User: The target is a bacterial ubiquinol-cytochrome c chaperone domain-containing protein, and the binder is a nanobody. What chemical problem does the site pose?

Target sequence: MSFFARLFGTQSDPREQWRPLWHAIVEQAREPDWYRMCGVADTVEGRFDMITLVLSLVMLRMEEDEALAPHTALVTELFVEDMEGQLREAGIGDPTVGKRIGKLMSSMGGRLGSYRAALADEDRAALAEALKRNVTMAQEDEAHALAERMIRFHRRLERTDADALRRGEIAA

Starting nanobody: EVQLVESGGGVVQPGGSLRLSCVASRITYGLHVIAWYRQTPGNQRDWLATIFLTRLTFYADSVKGRFTVSRDNAKNTVYLQMNSLRPEDTALYYCRDMLRNYWGQGTLVTVSS

Backbone model:
């Protein structure tokens, strides 16, 4: 950061370069096929679980690139910022927001671990079991369909270069 | 592998202050999302505060206004400044990397008259 950049342009929020990616994650999680064809419940809980699923896959992709891996925390903070706002709009007071955000981060860590392990070998049965634990399903016997679509999206992310990812180019 | 090491615990009078440190023993990726917890004998670990890379922070009600979490990214260190300490703050204090689920060994804080 040069002196002139601080004087005239002000220091930019480092999260802003990742906001296009965050918006793309939210839009991908809204794709109807997750709900209509893969059995995710079309409820507040199911839609939240899809946001965390898509975010998890993007973070796993970022972990594979040493230029991206240090920035996963910035995408996580955009998620937290959005969730904090939604909790406050729902009338949840300051005393409990921090505790809920802490639980959210712990849950994200667990999901990342489970999905990473199952996706390493594209183990569809293990992935389906992880999805039943982590995603609110309207039809649990469709977890294999969800796992198949998740694997296809994972493969697409592997083909997406770092600049395209930063621009939010993650849609099929 | 990142290992977290807490330090700065000790014995202090009620109303006193301590500053705890949480340092990663390896500097591969640095500290990302770090939380502080404390534990008394026979109880679960209680969440106290969380700090993010950009210094966004959250606090439990029990410590809000008395404890401040901060970070020095150049030193790969997160701090917990504890002021107006009470006997009820006596506990083993831990830091945790929330996304990687690593815990430190803990540092003991004793507040006694």
């Amino acid at each position: 950061m040069s002196f002139f950049a601080r004087l005239f342009g002000t220091q930019s929020d480092p999260r802003e370069q990742w906001r296009p990616l965050w918006h793309a994650i939210v839009e991908q999680a809204r794709e109807p096929d997750w709900y209509r064809m893969c059995g995710v419940a079309d409820t507040v809980e199911g839609r939240f679980d899809m946001i965390t699923l898509v975010l998890s896959l993007v973070m796993l992709r970022m972990e594979e690139d040493e230029a991206l891996a240090p920035h996963t925390a910035l995408v996580t903070e955009l998620f937290v910022e959005d969730m904090e706002g939604q909790l406050r709009e729902a009338g949840i007071g300051d005393p409990t927001v921090g505790k809920r955000i802490g639980k959210l981060m712990s849950s994200m860590g667990g999901r990342l671990g489970s999905y990473r392990a199952a996706l390493a070998d594209e183990d569809r049965a293990a992935l389906a079991e992880a999805l039943k634990r982590n995603v609110t399903m309207a039809q649990e016997d469709e977890a294999h369909a969800l796992a198949e679509r998740m694997i296809r999206f994972h493969r697409r992310l592997e083909r997406t270069d770092a600049d395209a990812l930063r621009r939010g180019e993650i849609a099929a | 592998e990142v290992q977290l090491v807490e330090s700065g615990g000790g014995v202090v009078q009620p109303g006193g202050s301590l500053r705890l440190s949480c340092v990663a023993s390896r500097i591969t990726y640095g500290l990302h999302v770090i939380a502080w917890y404390r534990q008394t004998p026979g109880n679960q670990r209680d969440w106290l505060a969380t700090i993010f890379l950009t210094r966004l922070t959250f606090y439990a009600d029990s410590v809000k206004g008395r404890f401040t979490v901060s970070r020095d990214n150049a030193k790969n260190t997160v701090y917990l400044q504890m002021n107006s300490l009470r006997p009820e703050d006596t506990a083993l204090y831990y830091c945790r990397d929330m996304l990687r689920n690593y815990w430190g060994q803990g540092t003991l804080v004793t507040v006694s008259s």

Reply: The site is mostly helical, with nonpolar residues such as Val80, Ile101 and Met105 alongside the acidic Glu77 and Glu84. A binder has to cover greasy surface without stranding charged groups away from water. All structures and binding effects here are computed, not measured, and may be mistaken. Residues are numbered sequentially along each chain, not by an antibody scheme.

User: The starting nanobody is the baseline. Its Leu99, in CDR3, lightly brushes the target's Met59, Thr76, Met105, Met108 and Gly109. What does L99K do?

Reply: This design ranks far lower, and the prediction no longer settles on a reliable complex. Lysine probably brings a charge into a methionine-rich patch that offers nothing to compensate for the loss of water.

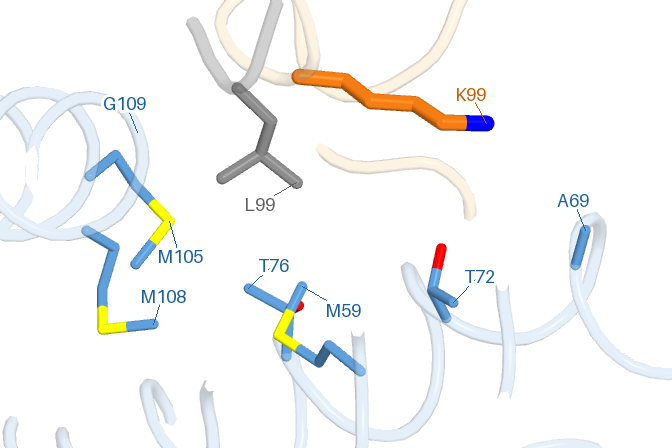
L99K laid onto the baseline pose near the target's Met59, Met105 and Met108, with the old side chain gray, the new one orange and target residues blue. Each close-up shows one of several predicted models, with close polar atoms joined by dashes; the discussion ignores those that don't recur across predictions.

User: In CDR2, Thr54 rests against the target's Pro14, Arg15 and Glu77, and hydrogen-bonds to Glu77 through both backbone and side chain. What about T54N?

Reply: The replacement is predicted to be severely damaging, and leaves the binding mode uncertain. Asparagine can donate hydrogen bonds, but its amide may not reach Glu77 with the geometry of threonine's hydroxyl.

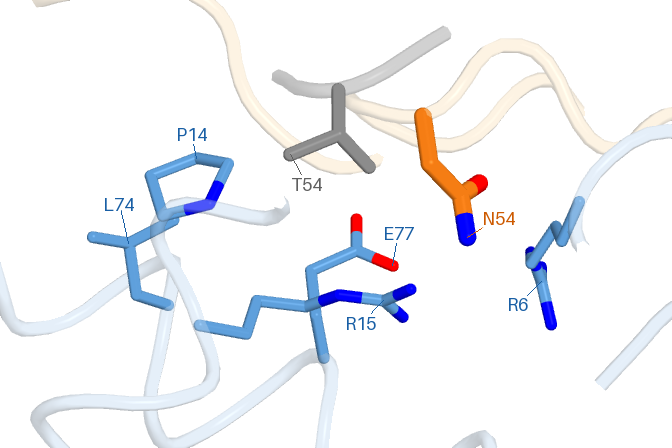
T54N beside the target's Pro14, Arg15 and Glu77.

User: And T54Q, which trades that same threonine and its bonds to Glu77 for a longer amide?

Reply: It is expected to be a much weaker binder, again without a dependable placement. Extra reach is no remedy, which suggests that the position of the polar group matters more than polarity alone.

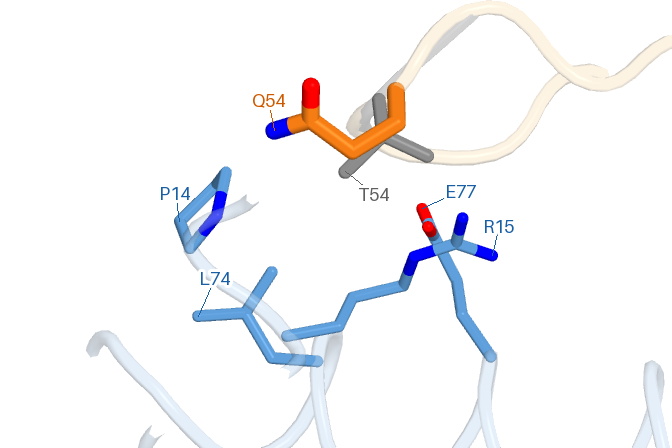
T54Q with the target's Pro14, Arg15, Leu74 and Glu77.

User: Phe52, also in CDR2, lies against the target's Glu77, Val80, Ile101 and Met105. How does F52R fare?

Reply: It is far inferior by the score, and no convincing complex emerges. Arginine could in principle pair with Glu77, but the other neighbors are nonpolar and probably suit a ring much better than a charge.

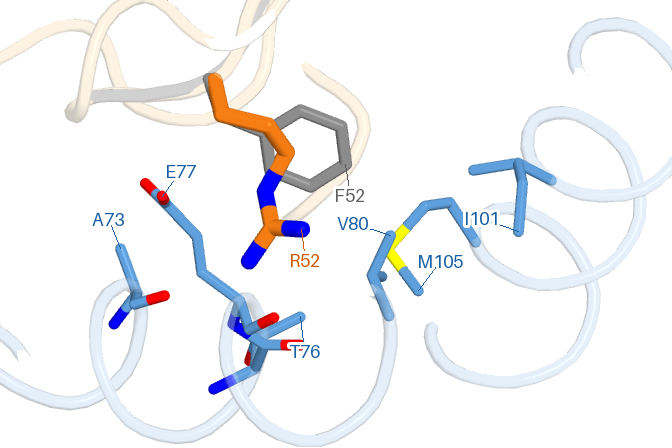
F52R laid onto the baseline pose among the target's Glu77, Val80, Ile101 and Met105.

User: Val33 in CDR1 only grazes the target's Met105. What happens with V33F?

Reply: The replacement is predicted to impair binding greatly, and the nanobody has no well-defined position. Light contact need not mean spare room: the ring may crowd the target or the binder's own loops.

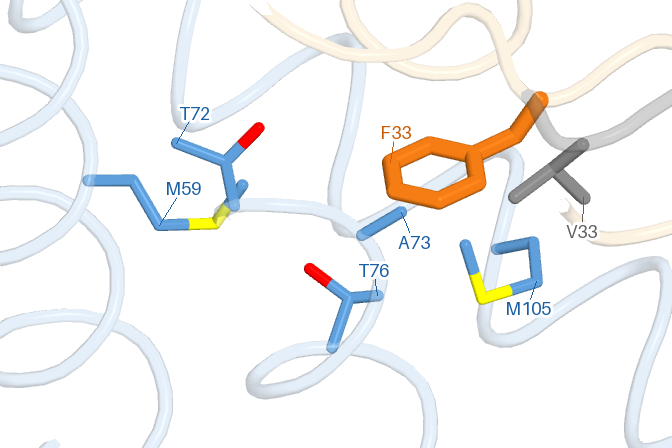
V33F near the target's Met59, Ala73, Thr76 and Met105.

User: F52Y adds a hydroxyl to the ring that meets Val80, Ile101 and Met105. What is the result?

Reply: The design ranks much lower, with no trustworthy arrangement of the two proteins. A buried hydroxyl needs both space and a hydrogen-bond partner, and this spot may lack either.

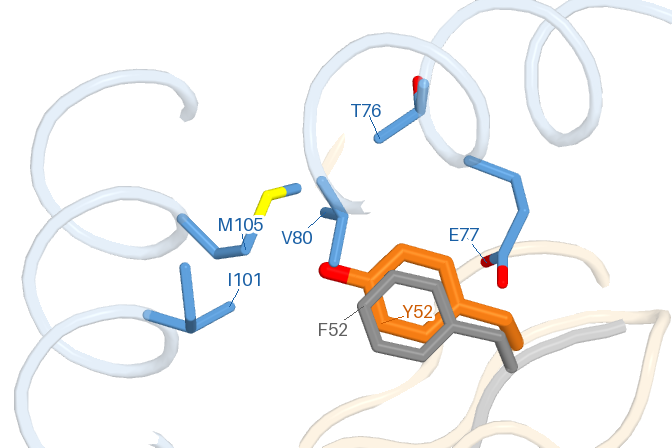
F52Y facing the target's Glu77, Val80, Ile101 and Met105.

User: Leu56 in CDR2 makes glancing contact with the target's Glu77 and Val80. What about L56H?

Reply: It is predicted to be tolerated, ranking about level with the baseline, which stays in place. Histidine just skims the target's Glu84 instead. The position seems peripheral, so exchanging one faint contact for another changes little.

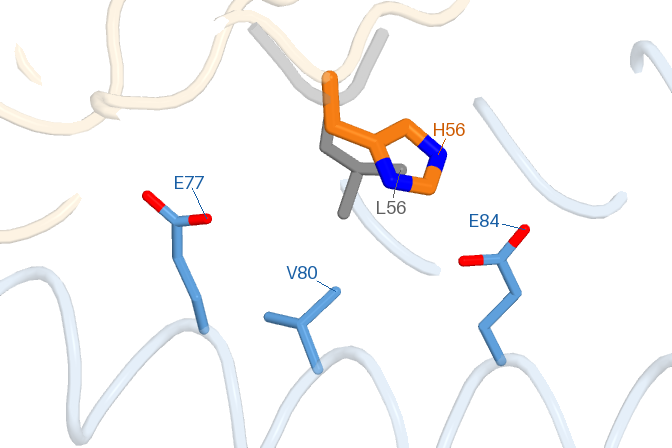
L56H near the target's Glu77, Val80 and Glu84.

User: Back at Leu99, on the fringe of the target's methionines, what does the uncharged L99Q do?

Reply: A far weaker binder is expected, and the docking is unresolved. Glutamine is close to leucine in size, so charge alone is unlikely to explain the lysine result. Polarity itself seems unwelcome here.

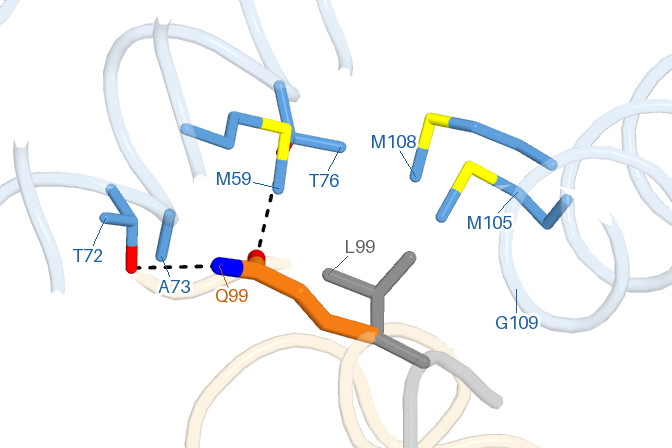
L99Q among the target's Met59, Thr76, Met105 and Met108.

User: F52I puts another nonpolar side chain where the ring touches Val80, Ile101 and Met105. How does it compare?

Reply: It is predicted to be highly damaging, with no credible bound structure. Isoleucine is smaller and branches near the backbone. Taken with arginine and tyrosine, this suggests a need for a flat, wholly nonpolar ring.

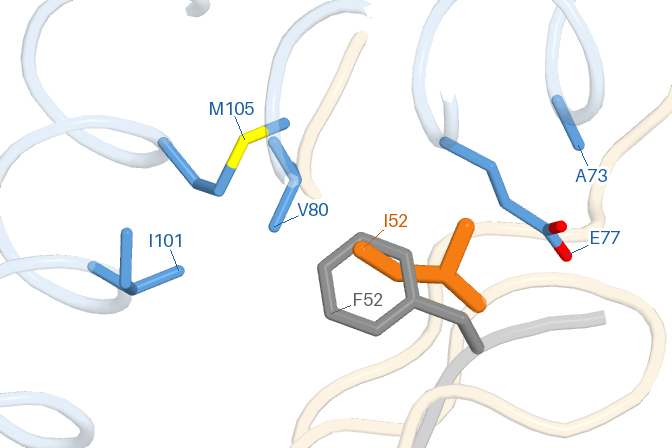
F52I with the target's Glu77, Val80, Ile101 and Met105.

User: What about L99S, which shortens the leucine that reaches toward Met59 and Met108?

Reply: It ranks far below the baseline, and the model cannot place it with confidence. Serine gives up both bulk and nonpolar character, so either loss could be responsible.

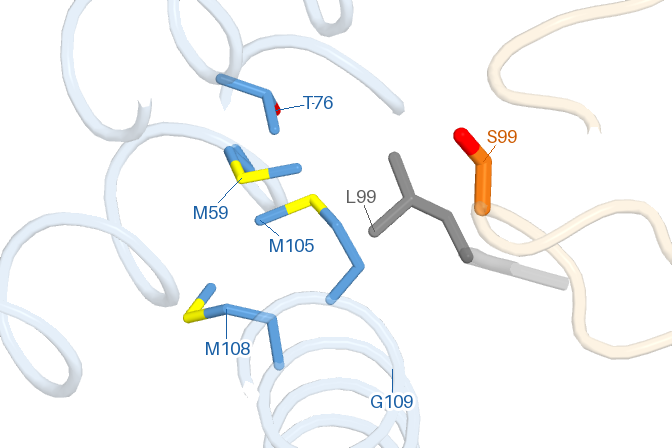
L99S laid onto the baseline pose near the target's Met59, Met105 and Met108.

User: And L99A, a small but nonpolar replacement for that leucine beside the methionines?

Reply: This is predicted to impair binding heavily, and the complex remains ill-defined. Alanine adds no polar group, so size appears to matter too. Despite its light contacts, leucine probably supplies nonpolar bulk that none of the four replacements matches.

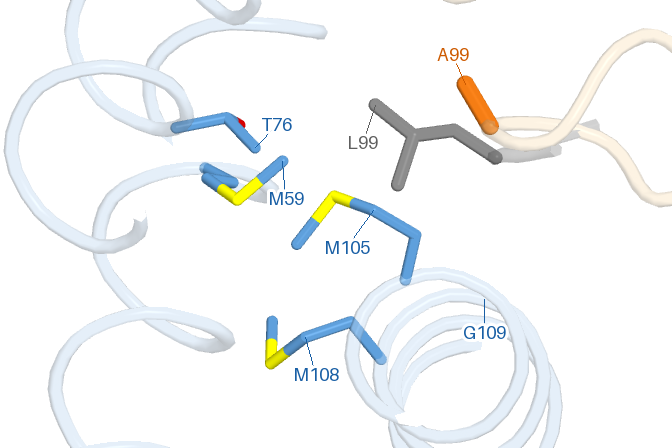
L99A laid onto the baseline pose near the target's Met59, Thr76 and Met105.

User: Arg55 in CDR2 has no lasting contact with the target. What does R55G do?

Reply: The design is expected to be a stronger binder and becomes the baseline. Gly55 makes no steady contact either, but the binder's Tyr29 now meets the target's Ala69, and Val33 settles against Met105. The effect looks indirect. Glycine allows backbone angles that other residues disfavor, which might let the loops seat differently, though the contacts do not establish a cause.

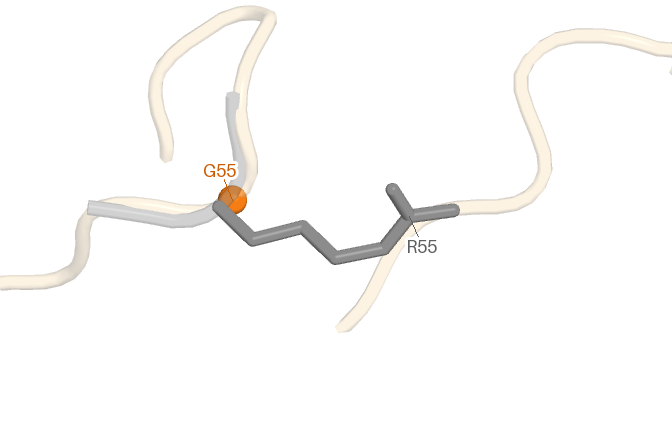
R55G, with no target residue close enough to be drawn.

User: In this baseline, His32 of CDR1 hydrogen-bonds to the target's Thr72 and presses on Ala73. How does H32G fare?

Reply: It ranks higher and is carried forward along with R55G. Gly32 only brushes Ala73, and the binder's Leu53 loses its backbone hydrogen bond to Glu77. Meanwhile Leu56 gains contact with Glu77, and Arg96 with the target's Ser106. Removing the ring may let the nanobody adjust its fit along the helices, at a benefit that outweighs the lost hydrogen bonds.

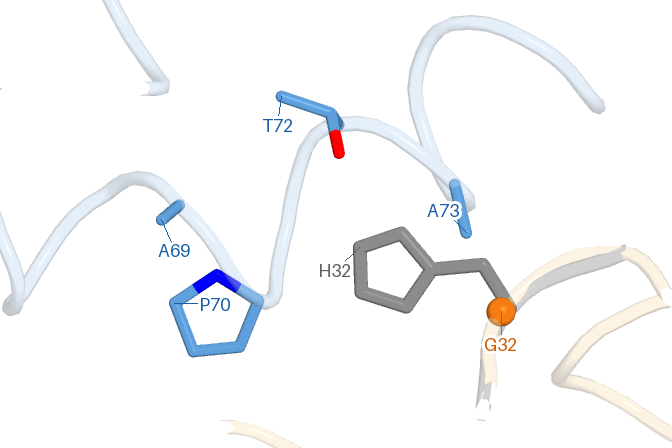
H32G beside the target's Ala69, Pro70, Thr72 and Ala73.

User: Met98 in CDR3 sits against the target's Met105 and Ser106. What about M98E?

Reply: The replacement is predicted to improve binding, so it joins both glycines in the baseline. Glu98 keeps the Met105 contact, and its backbone hydrogen-bonds to that of the target's Gly109. The binder's Leu99 now nestles against Ala73 and Met105. Arg96 gives up its earlier contacts with Ser106 for a hydrogen bond to that residue's backbone, and Trp47 loses touch with the target's Lys99. No salt bridge appears for the glutamate, so the gain plausibly comes from a better-seated CDR3.

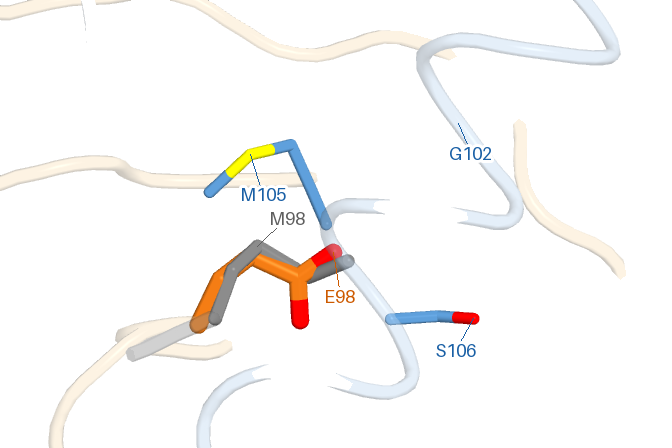
M98E near the target's Gly102, Met105 and Ser106.

User: Phe58 in CDR2 covers the target's Val80, Glu84 and Ile101. What is the effect of F58L?

Reply: The design is inferior by the score, and the baseline keeps phenylalanine. Leu58 retains only the Ile101 contact. Leu53 regains its backbone bond to Glu77, but Val33 parts from Met105, Leu56 parts from Glu77, and the salt bridge between the binder's Lys64 and the target's Asp94 is lost. Leucine is probably too small to span the surface that the ring covers.

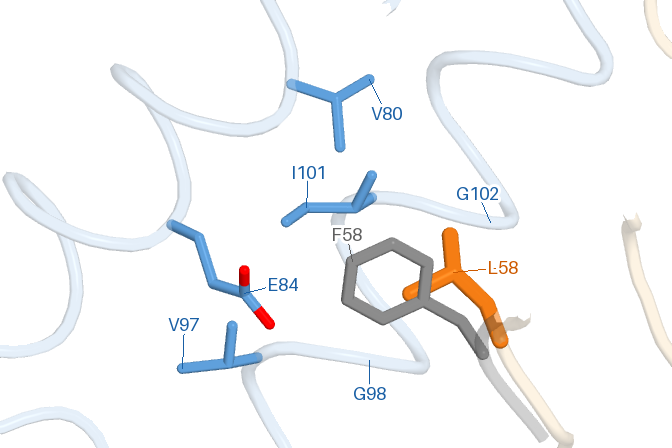
F58L with the target's Val80, Glu84, Gly98 and Ile101.

User: Thr54 now touches Arg15 and Glu77, still bonding to Glu77 through backbone and side chain. What does T54K do?

Reply: It is expected to be a weaker binder and is not kept. Lys54 lies along the target's Pro14, Arg15, Leu74 and Glu77 and preserves the backbone hydrogen bond, but the side-chain bond disappears and no salt bridge replaces it. As with the amides, threonine's short hydroxyl seems hard to substitute. This drop is smaller than theirs, but the baseline differs, so lysine is not necessarily the better replacement.

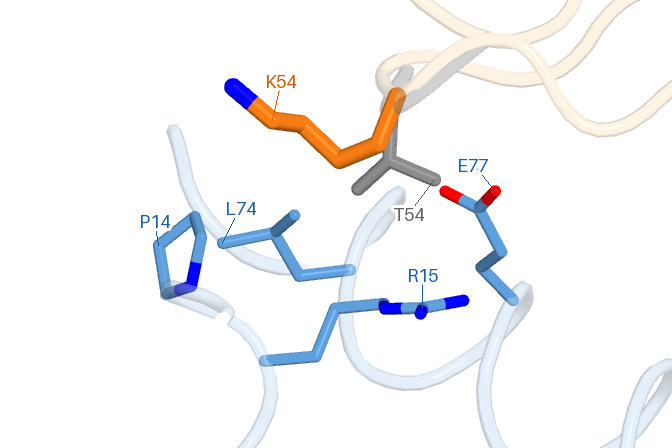
T54K beside the target's Pro14, Arg15, Leu74 and Glu77.

User: Which design comes out best overall?

Reply: The one combining R55G, H32G and M98E. It ranks far higher than the starting nanobody, and its interface is predicted with confidence.

Final nanobody: EVQLVESGGGVVQPGGSLRLSCVASRITYGLGVIAWYRQTPGNQRDWLATIFLTGLTFYADSVKGRFTVSRDNAKNTVYLQMNSLRPEDTALYYCRDELRNYWGQGTLVTVSS

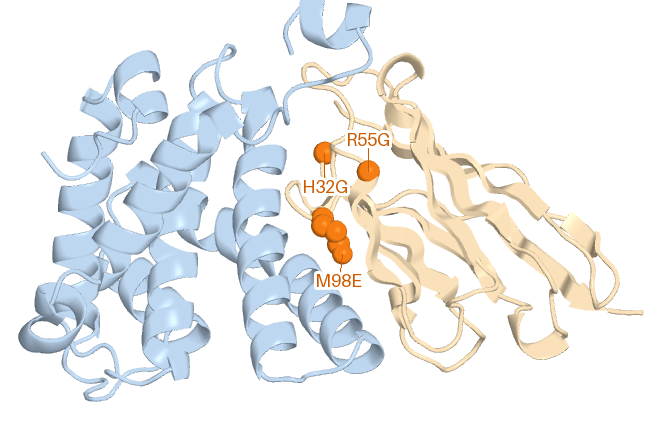
The whole final complex, with the target pale blue, the binder pale orange and the positions of H32G, R55G and M98E marked by orange spheres.

User: So what does this target want from a binder?

Reply: The predictions favor a closely fitted nonpolar core. The binder's Phe52 presents a plain aromatic ring to the target's Val80, Ile101 and Met105, and Phe58 extends that cover toward Glu84. Leu99 supplies aliphatic bulk against Met59, Met105 and Met108, while Val33 fits compactly by Ala73 and Met105.

Around the core, they favor Thr54 with its hydroxyl on the target's Glu77, glycine at binder positions 32 and 55, and glutamate at 98, whose backbone meets Gly109. Position 56 accepts leucine or histidine. Tyr29, Trp47, Lys64 and Arg96 also contact the target, but their importance is untested.

The predictions argue against polar or small side chains at binder position 99, arginine, tyrosine or isoleucine at 52, a bulky ring at 33, shrinking the ring at 58 to leucine, and longer polar side chains at 54.